Tuning an antibody Fv against a MarR family regulator

This site asked a binder to handle several kinds of chemistry at once: helices mixing hydrophobic side chains with lysine, arginine and glutamate, short strands with polar backbone groups, and a glycine-rich tail with few side chains to grip. The target was a DNA-binding MarR family transcriptional regulator from Actinomycetes. All structures and shifts in binding described here were computed, not measured.

Target sequence: MSETEIAPVEQLDAAGNLIQLSGLVQSIYARVSDRHDLTPVQAKLLCVLLSGPRGMAELAACFGVEKAALTGLMDRAEKRGLAERSAVPGNRRALQVNLTDAGRRAAKAFHADIGEALNGLMADLTAADREQFSTTMAGIIASCRTGAGPC

Starting Fv: VH: EVQLVESGGGLVKPGGSLRLSCAASGFEIEYAIMHWVRQTPEKRLEWVATIEALSGKTYFPDSVKGRFTISRDNAKNSLYLQMNSLRAEDTAVYYCARDLPFMGEPQIHALDVWGQGTTVTVSS VL: DIVMTQTPLSLSVTPGQPASISCKSSQRLLDKLGNNYLNWYLQKPGQSPQLLIYYASDRLSGVPDRFSGSGSGTDFTLKISRVEAEDVGVYYCMQTIQTPLTFGGGTKVEIK

Folding the sequences together gives this model.
């Protein structure tokens, strides 16, 4: 007995799941940031700087904000002793940002905690399923770059 | 100050092996996307390998896939390129380079820091 | 593979005069979010390449404002408004929208 009820919901279920997963990720990020006494944008700043010093222009582009908005973030990070500004070598009109030792410790602590928390969403998956999920997500992101996918 | 210093280049016969090293300072290599890029004697630039910051996943062009391996040692803050089954066309100056990273998924954006390069010559 | 074609292969410029370098890609470098994954590098004599421009038009911090990048999709241009002696070298474009990452063949800039 095949039921003729056609449920065109696979794509809608997937889209709904993406919306819900995004909300979970954002909620976890906010909760972990708060646990480390950081705003989410401060936590993002610290993580970006783990790879080394960055120019203010590159940071503004990374955050999708104007330089003035980034300056306020930097003022608060410096006041807390987490980051510091200095001139870019060879260009005194340009500023770069680096973590202080305290900022590096805070960034590493947050990075480890947020990674553990987000991986916890996948705790019931096998290693193989987790790897396949990661590869599929990377493929979706890549297809947005080439215009081949659903973005 | 951010700096990358390559070493380990030299003369090697076809079919031989060589391991290049790249010592990083001023940042922790664990948190960066890293690349190897080579420059041929004709001055063409060729991408050779990438290793991701978060996952450690690696990528290679078909020309070196299966012969080259990229790895890192976070304790030594160093990047490595193991080159096997070397051919004359692998003769080049090899650079390590850091990606201009953004928070989030592994995205390759631009190579904002380069080392000075180390020369590999594959010749009979 | 995405082929990157630069023109001219070389150019000689009188100091203080403008220069313009073209880079064309065999496929679009523009994503659905409006980003063009095109970089420009300068390799000065005896040095390693250095990044000048990313996302087609964004100057890296510390790069002089006489350098500007423009273009979208498959056609890109690097302009130097007033060439100085330290601008001598080989300029390379590079795409990062997909692997394998590929470079243009280079444009040698000289002072005449």
């Amino acid at each position: 007995m095949s039921e003729t009820e056609i449920a065109p919901v696979e794509q809608l279920d997937a889209a709904g799941n993406l919306i819900q997963l995004s909300g979970l990720v954002q909620s976890i990020y906010a909760r972990v940031s708060d646990r480390h006494d950081l705003t989410p944008v401060q936590a993002k700043l610290l993580c970006v700087l783990l790879s080394g010093p960055r120019g203010m222009a590159e940071l503004a582009a990374c955050f999708g904000v104007e330089k003035a908005a980034l300056t306020g973030l930097m003022d608060r990070a410096e006041k807390r002793g987490l980051a510091e500004r200095s001139a870019v070598p060879g260009n005194r009109r340009a500023l770069q940002v680096n973590l202080t030792d305290a900022g590096r410790r805070a960034a590493k602590a947050f990075h480890a905690d947020i990674g553990e928390a987000l991986n916890g969403l996948m705790a019931d998956l096998t290693a193989a399923d987790r790897e396949q999920f990661s590869t599929t997500m990377a493929g979706i992101i890549a297809s947005c770059r080439t215009g081949a996918g659903p973005c | 100050e951010v700096q990358l210093v390559e070493s380990g280049g030299g003369l090697v016969k076809p079919g031989g092996s060589l391991r290049l090293s790249c010592a990083a300072s001023g940042f922790e290599i664990e948190y960066a996307i890293m690349h190897w890029v080579r420059q041929t004697p004709e001055k063409r630039l060729e991408w050779v390998a990438t290793i991701e910051a978060l996952s450690g996943k690696t990528y290679f062009p078909d020309s070196v896939k299966g012969r080259f391996t990229i790895s890192r040692d976070n304790a030594k803050n160093s990047l490595y390129l193991q080159m096997n089954s070397l051919r004359a066309e692998d003769t080049a100056v090899y650079y390590c380079a850091r990606d201009l990273p953004f928070m989030g998924e592994p995205q390759i954006h631009a190579l904002d820091v380069w080392g000075q390069g180390t020369t590999v010559t594959v010749s009979s | 593979d995405i082929v990157m074609t630069q023109t001219p292969l070389s150019l000689s410029v009188t100091p203080g005069q403008p220069a313009s370098i073209s880079c064309k890609s065999s496929q679009r470098l523009l994503d659905k979010l409006g980003n063009n994954y095109l970089n420009w590098y300068l390799q000065k004599p005896g040095q390693s390449p250095q990044l000048l421009i990313y996302y087609a038009s964004d100057r890296l911090s510390g790069v002089p404002d006489r350098f500007s990048g423009s273009g979208s999709g498959t056609d890109f241009t690097l302009k130097i408004s007033r060439v100085e002696a330290e601008d001598v070298g080989v300029y390379y474009c590079m795409q990062t929208i997909q692997t394998p990452l590929t470079f243009g063949g280079g444009t040698k800039v000289e002072i005449k």

Binder residues are labelled VH or VL, and unlabelled residues belong to the target. Numbering runs sequentially along each chain. Each mutant was made from, and compared with, the working design, meaning the best so far.

1. The VH A32->R / VL S61->Y mutant was predicted to bind worse. VL S61 in CDR-L2 had hydrogen-bonded to the target's E58 through both backbone and side chain, while VH A32 in CDR-H1 had only grazed S51. The mutant could not be placed reliably. Either larger residue may have crowded the interface, but their effects could not be separated.

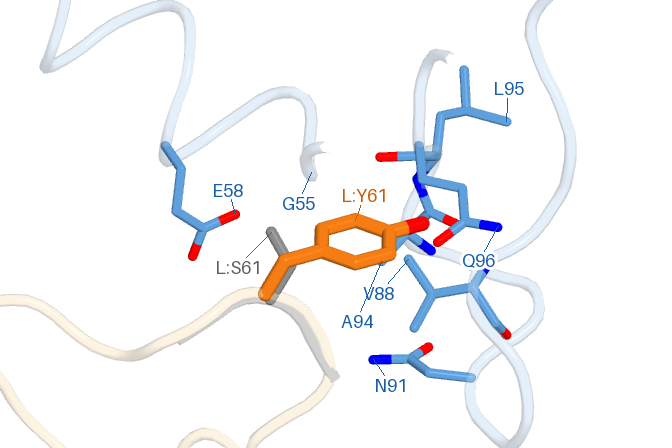
VL S61->Y, laid onto the earlier design's pose near G55, E58 and N91, with the old side chain gray, the new one orange and target residues blue. Here and below, any dashes link polar atoms that lie close in one sampled model; only those that persist from model to model count as bonds in the text.

2. With VH F102->I / VL K32->S, modelled binding was weaker. VH F102 in CDR-H3 had rested against C62, and VL K32 in CDR-L1 had lain along the tail, hydrogen-bonding to the backbones of C144 and G149. No dependable structure emerged, though both replacements plausibly lacked the reach of the originals.

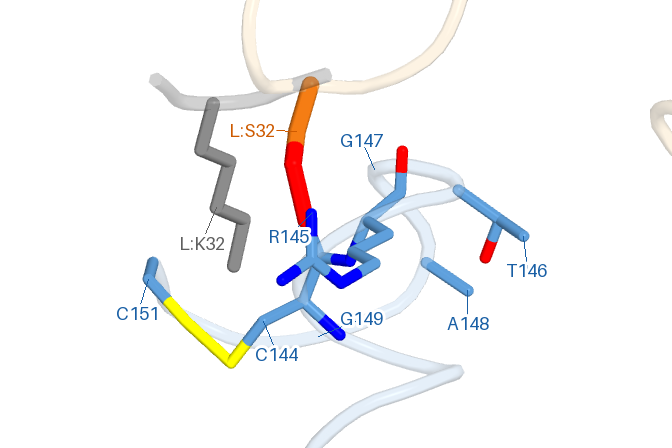
VL K32->S beside target residues C144, G147, G149 and C151.

3. When VH E28->Q / VL Y54->R was made, predicted binding fell. VH E28 in CDR-H1 had formed a salt bridge with K108, and the framework residue VL Y54 had leaned on E58. The new contacts were uncertain. Neutral glutamine could not have kept the salt bridge, which may explain part of the loss.

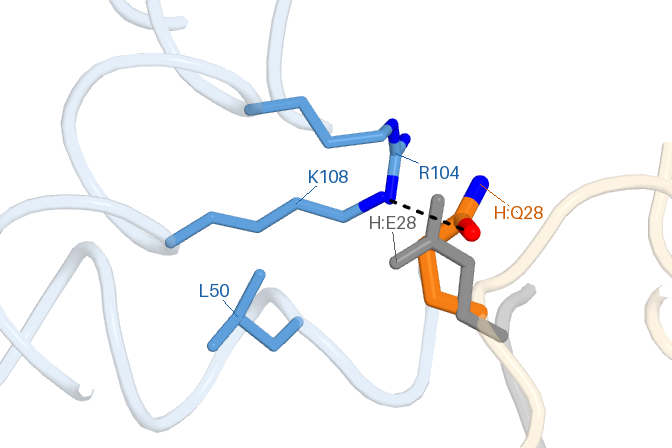
VH E28->Q with target residues L50, R104 and K108.

4. Swapping in VL T96->G gave a stronger predicted binder, which became the working design. This CDR-L3 threonine had only brushed R145, and glycine made no lasting contact. Elsewhere, VH Q107 traded packing against R145 for a backbone hydrogen bond to it, and VH P101 lost its packing against R54. The benefit was probably indirect, perhaps from letting neighbouring loops settle differently.

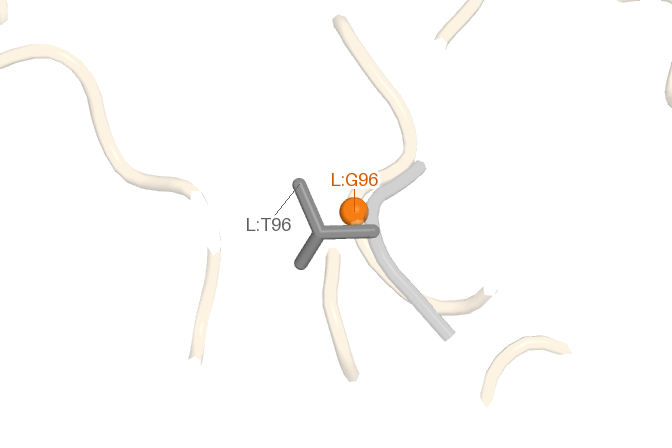
VL T96->G, with no target residue near enough to be drawn.

5. In the VH R98->G mutant, computed recognition of the target was far poorer. This CDR-H3 arginine had hydrogen-bonded to the S51 backbone, despite sitting near the like-charged R54. The glycine version had no trustworthy binding mode. The hydrogen bond, or arginine's support of the loop, apparently outweighed any repulsion.

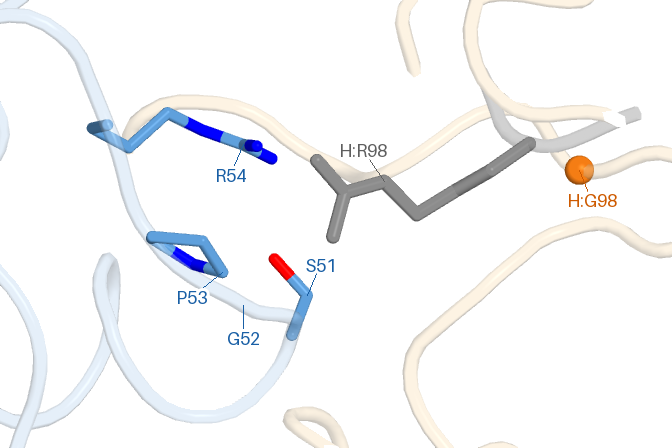
VH R98->G next to the target stretch from S51 to R54.

6. The bottom line on VH Y31->E / VL Y54->F was much poorer predicted binding. VH Y31 in CDR-H1 had nestled among L50, S51, K108 and H111, while VL Y54 had contacted E58. No reliable complex was obtained. Replacing a broad ring with a carboxylate looked more disruptive than removing a hydroxyl, but neither change was tested alone.

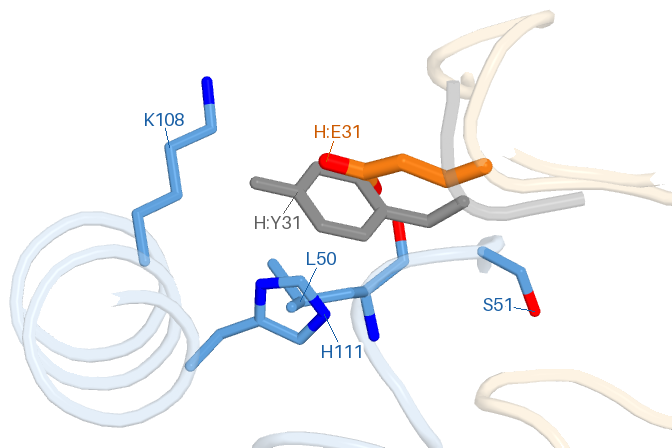
VH Y31->E among target residues L50, S51, K108 and H111.

7. The VH Y31->Q / VL K32->Q mutant was expected to bind far worse. It removed the same ring, along with a lysine that by then touched much of the stretch from S143 to C151. Where the glutamines sat remained unclear. Lost aromatic packing would fit both this result and the previous one, although losing the lysine could also have mattered.

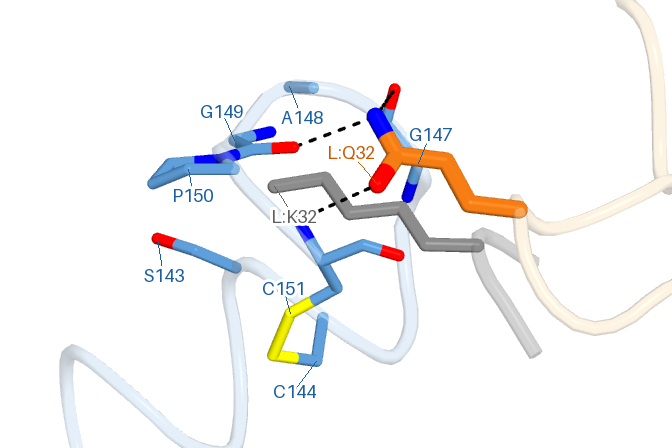
VL K32->Q alongside target residues S143, C144 and G147 to C151.

8. With VH M103->L, modelled binding was about as strong as before, and the change was not kept. Methionine at this CDR-H3 position had touched C47 and H111, whereas leucine retained only H111. A similarly sized hydrophobic residue seemed sufficient.

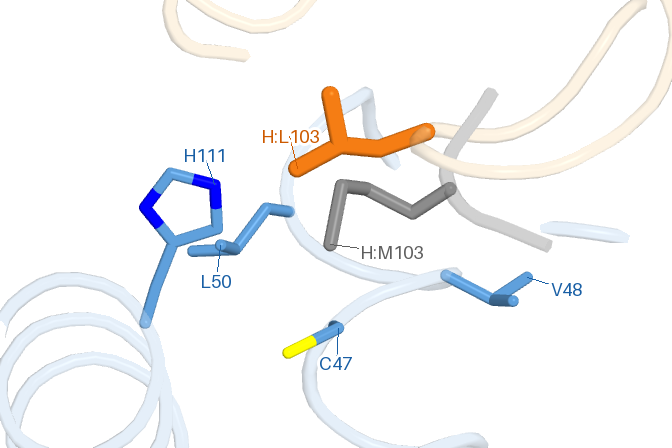
VH M103->L near target residues C47, V48, L50 and H111.

9. When VH Q107->I / VL S61->R was made, predicted binding dropped sharply. VH Q107 in CDR-H3 had made a backbone hydrogen bond to R145, and VL S61 had sat against G55 while bonding to E58. The mutant's position was unresolved. Arginine near a glutamate looks attractive on paper, but it may have been too large for the serine's niche.

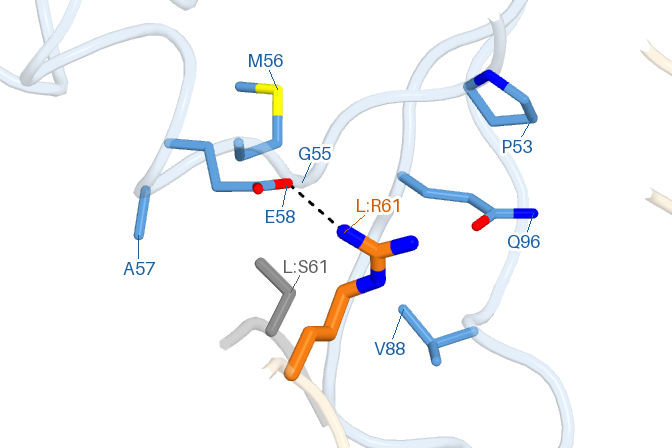
VL S61->R with target residues G55, M56, A57 and E58.

10. Swapping in VH M103->L / VL K32->R left predicted affinity about equal, so neither change was adopted. This time the leucine contacted C47 and V48, in place of methionine's C47 and H111. The arginine merely skimmed S143 and C144, giving up lysine's hydrogen bonds and extensive packing. The contacts did not explain why that cost so little.

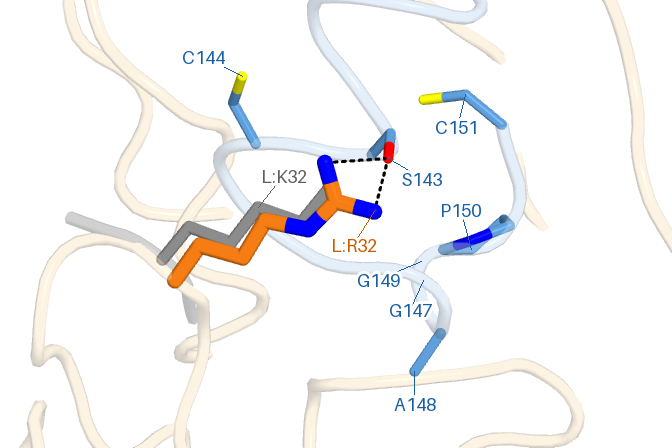
VL K32->R beside S143, C144 and the target's tail.

11. In the VH G104->D / VL Y37->W mutant, computed recognition improved, and both changes were carried forward. VH G104 in CDR-H3 had lacked a stable contact, whereas aspartate hydrogen-bonded to H111. In CDR-L1, tryptophan packed against R145, which tyrosine had scarcely reached, while VL K32 lost its contact with G147. A carboxylate suits a histidine donor and a broad indole suits arginine, so either change could have helped.

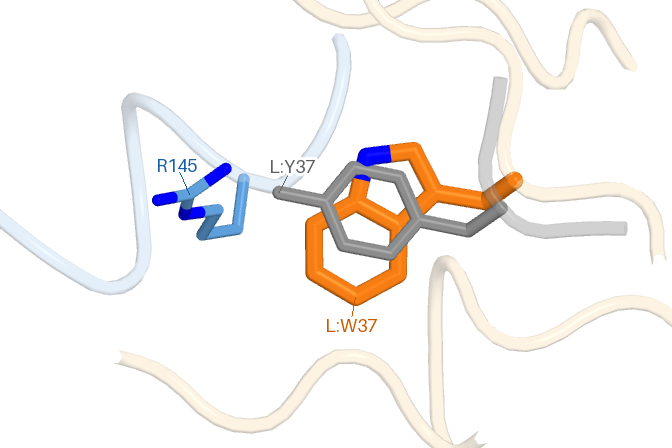
VL Y37->W next to target residue R145.

12. The bottom line on VL K32->Y / VL S61->F was far weaker predicted binding. The lysine had touched G149 and C151, and the serine had contacted G55 and hydrogen-bonded to E58 and the A57 backbone. The model gave no convincing arrangement. Phenylalanine added bulk and removed a hydroxyl, consistent with a need for a small polar residue at VL 61, though that change again had a partner.

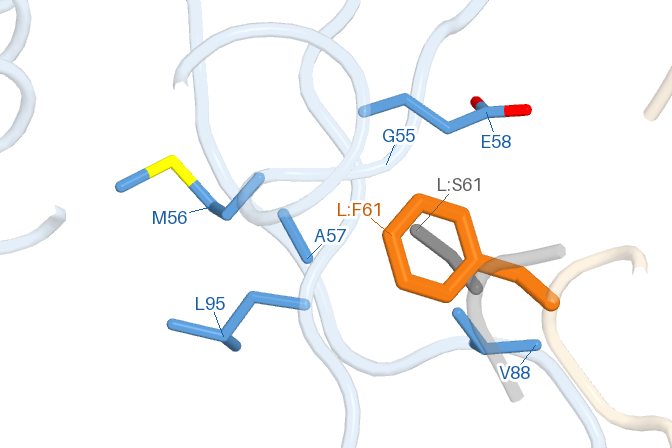
VL S61->F near target residues G55, A57, E58 and V88.

13. The VH E28->F / VL K32->L mutant was predicted to bind much worse. VH E28 had by then formed salt bridges with both R104 and K108, and VL K32 had still met G149 and C151. New contacts could not be assigned. Placing hydrophobic groups beside a basic patch and exposed backbone probably sacrificed useful polar interactions.

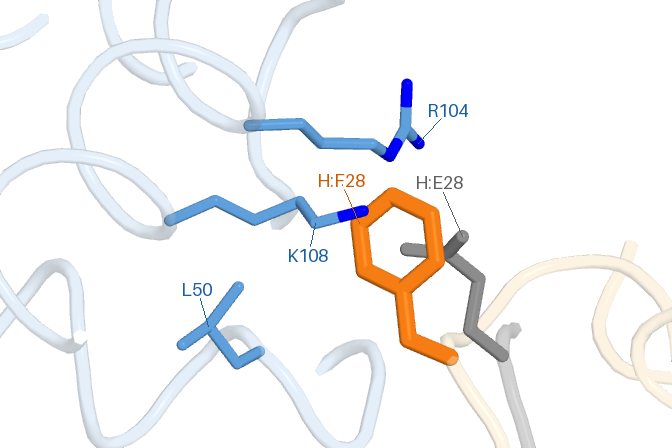
VH E28->F with target residues L50, R104 and K108.

14. With VH P101->S / VH Q107->P, modelled binding was far stronger, and this became the working design. Serine kept the backbone hydrogen bond to R54 that VH P101 had made. The new proline lightly touched R145, where glutamine no longer held a steady contact. Elsewhere, VH R98 gained a hydrogen bond to the P53 backbone, VL K32 gained packing against G147 and A148, and VH Y31 lost contact with S51. These modest local differences suggested that relocating the proline had reshaped CDR-H3, but neither change could be credited alone.

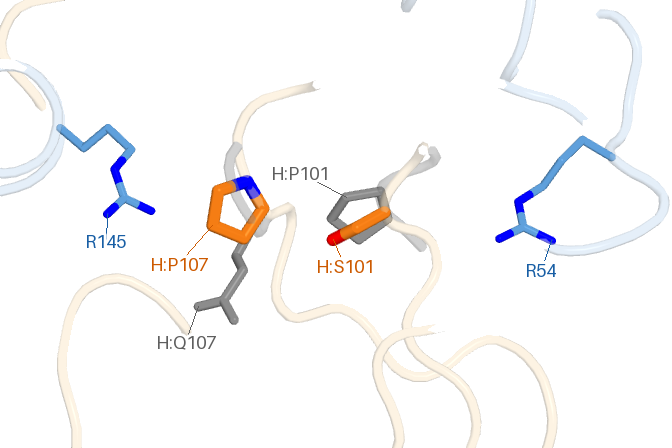
VH P101->S / VH Q107->P with target residues R54 and R145.

15. When VL K32->R was made alone, predicted binding stayed about the same, and lysine was retained. Arginine preserved the backbone pairing with C144 and the packing along the tail. It lost the S143 contacts but reached P150 and hydrogen-bonded to the backbones of G147, A148 and G149. Either long, positive side chain appeared to suit this stretch.

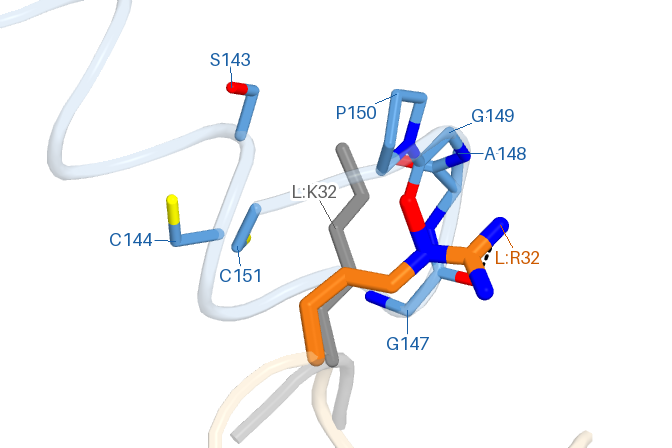
VL K32->R along target residues S143, C144 and G147 to C151.

The best design overall was mutant 14, carrying VH P101->S / VH G104->D / VH Q107->P / VL Y37->W / VL T96->G. It was predicted to bind far better than the starting Fv, with a confidently modelled interface.

Final Fv: VH: EVQLVESGGGLVKPGGSLRLSCAASGFEIEYAIMHWVRQTPEKRLEWVATIEALSGKTYFPDSVKGRFTISRDNAKNSLYLQMNSLRAEDTAVYYCARDLSFMDEPPIHALDVWGQGTTVTVSS VL: DIVMTQTPLSLSVTPGQPASISCKSSQRLLDKLGNNWLNWYLQKPGQSPQLLIYYASDRLSGVPDRFSGSGSGTDFTLKISRVEAEDVGVYYCMQGIQTPLTFGGGTKVEIK

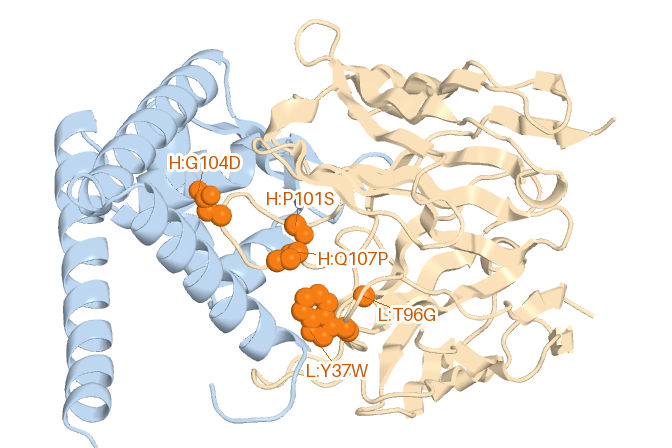
The whole final complex, with the target pale blue, the binder pale orange and side chains that differ from the start as orange spheres.

For this target, the predictions favored VH R98 bonding to the S51 and P53 backbones, an acid at VH 28 facing R104 and K108, and an aromatic ring at VH 31 against L50. In CDR-H3 they favored VH F102 over the patch around V48, L59 and C62, methionine or leucine at VH 103, and aspartate at VH 104 beside H111. Serine at VH 101 went with proline at VH 107, and the unchanged VH E105 paired with K44. On the light chain, they preferred lysine or arginine at VL 32 along the tail, tryptophan at VL 37 against R145, serine at VL 61 bonding to E58, and glycine at VL 96.

The clearest thing to avoid was glycine at VH 98. The predictions also disfavored bulk at VL 61, uncharged residues at VH 28 or VL 32, and loss of the ring at VH 31 or VH 102, although those warnings all rested on paired changes.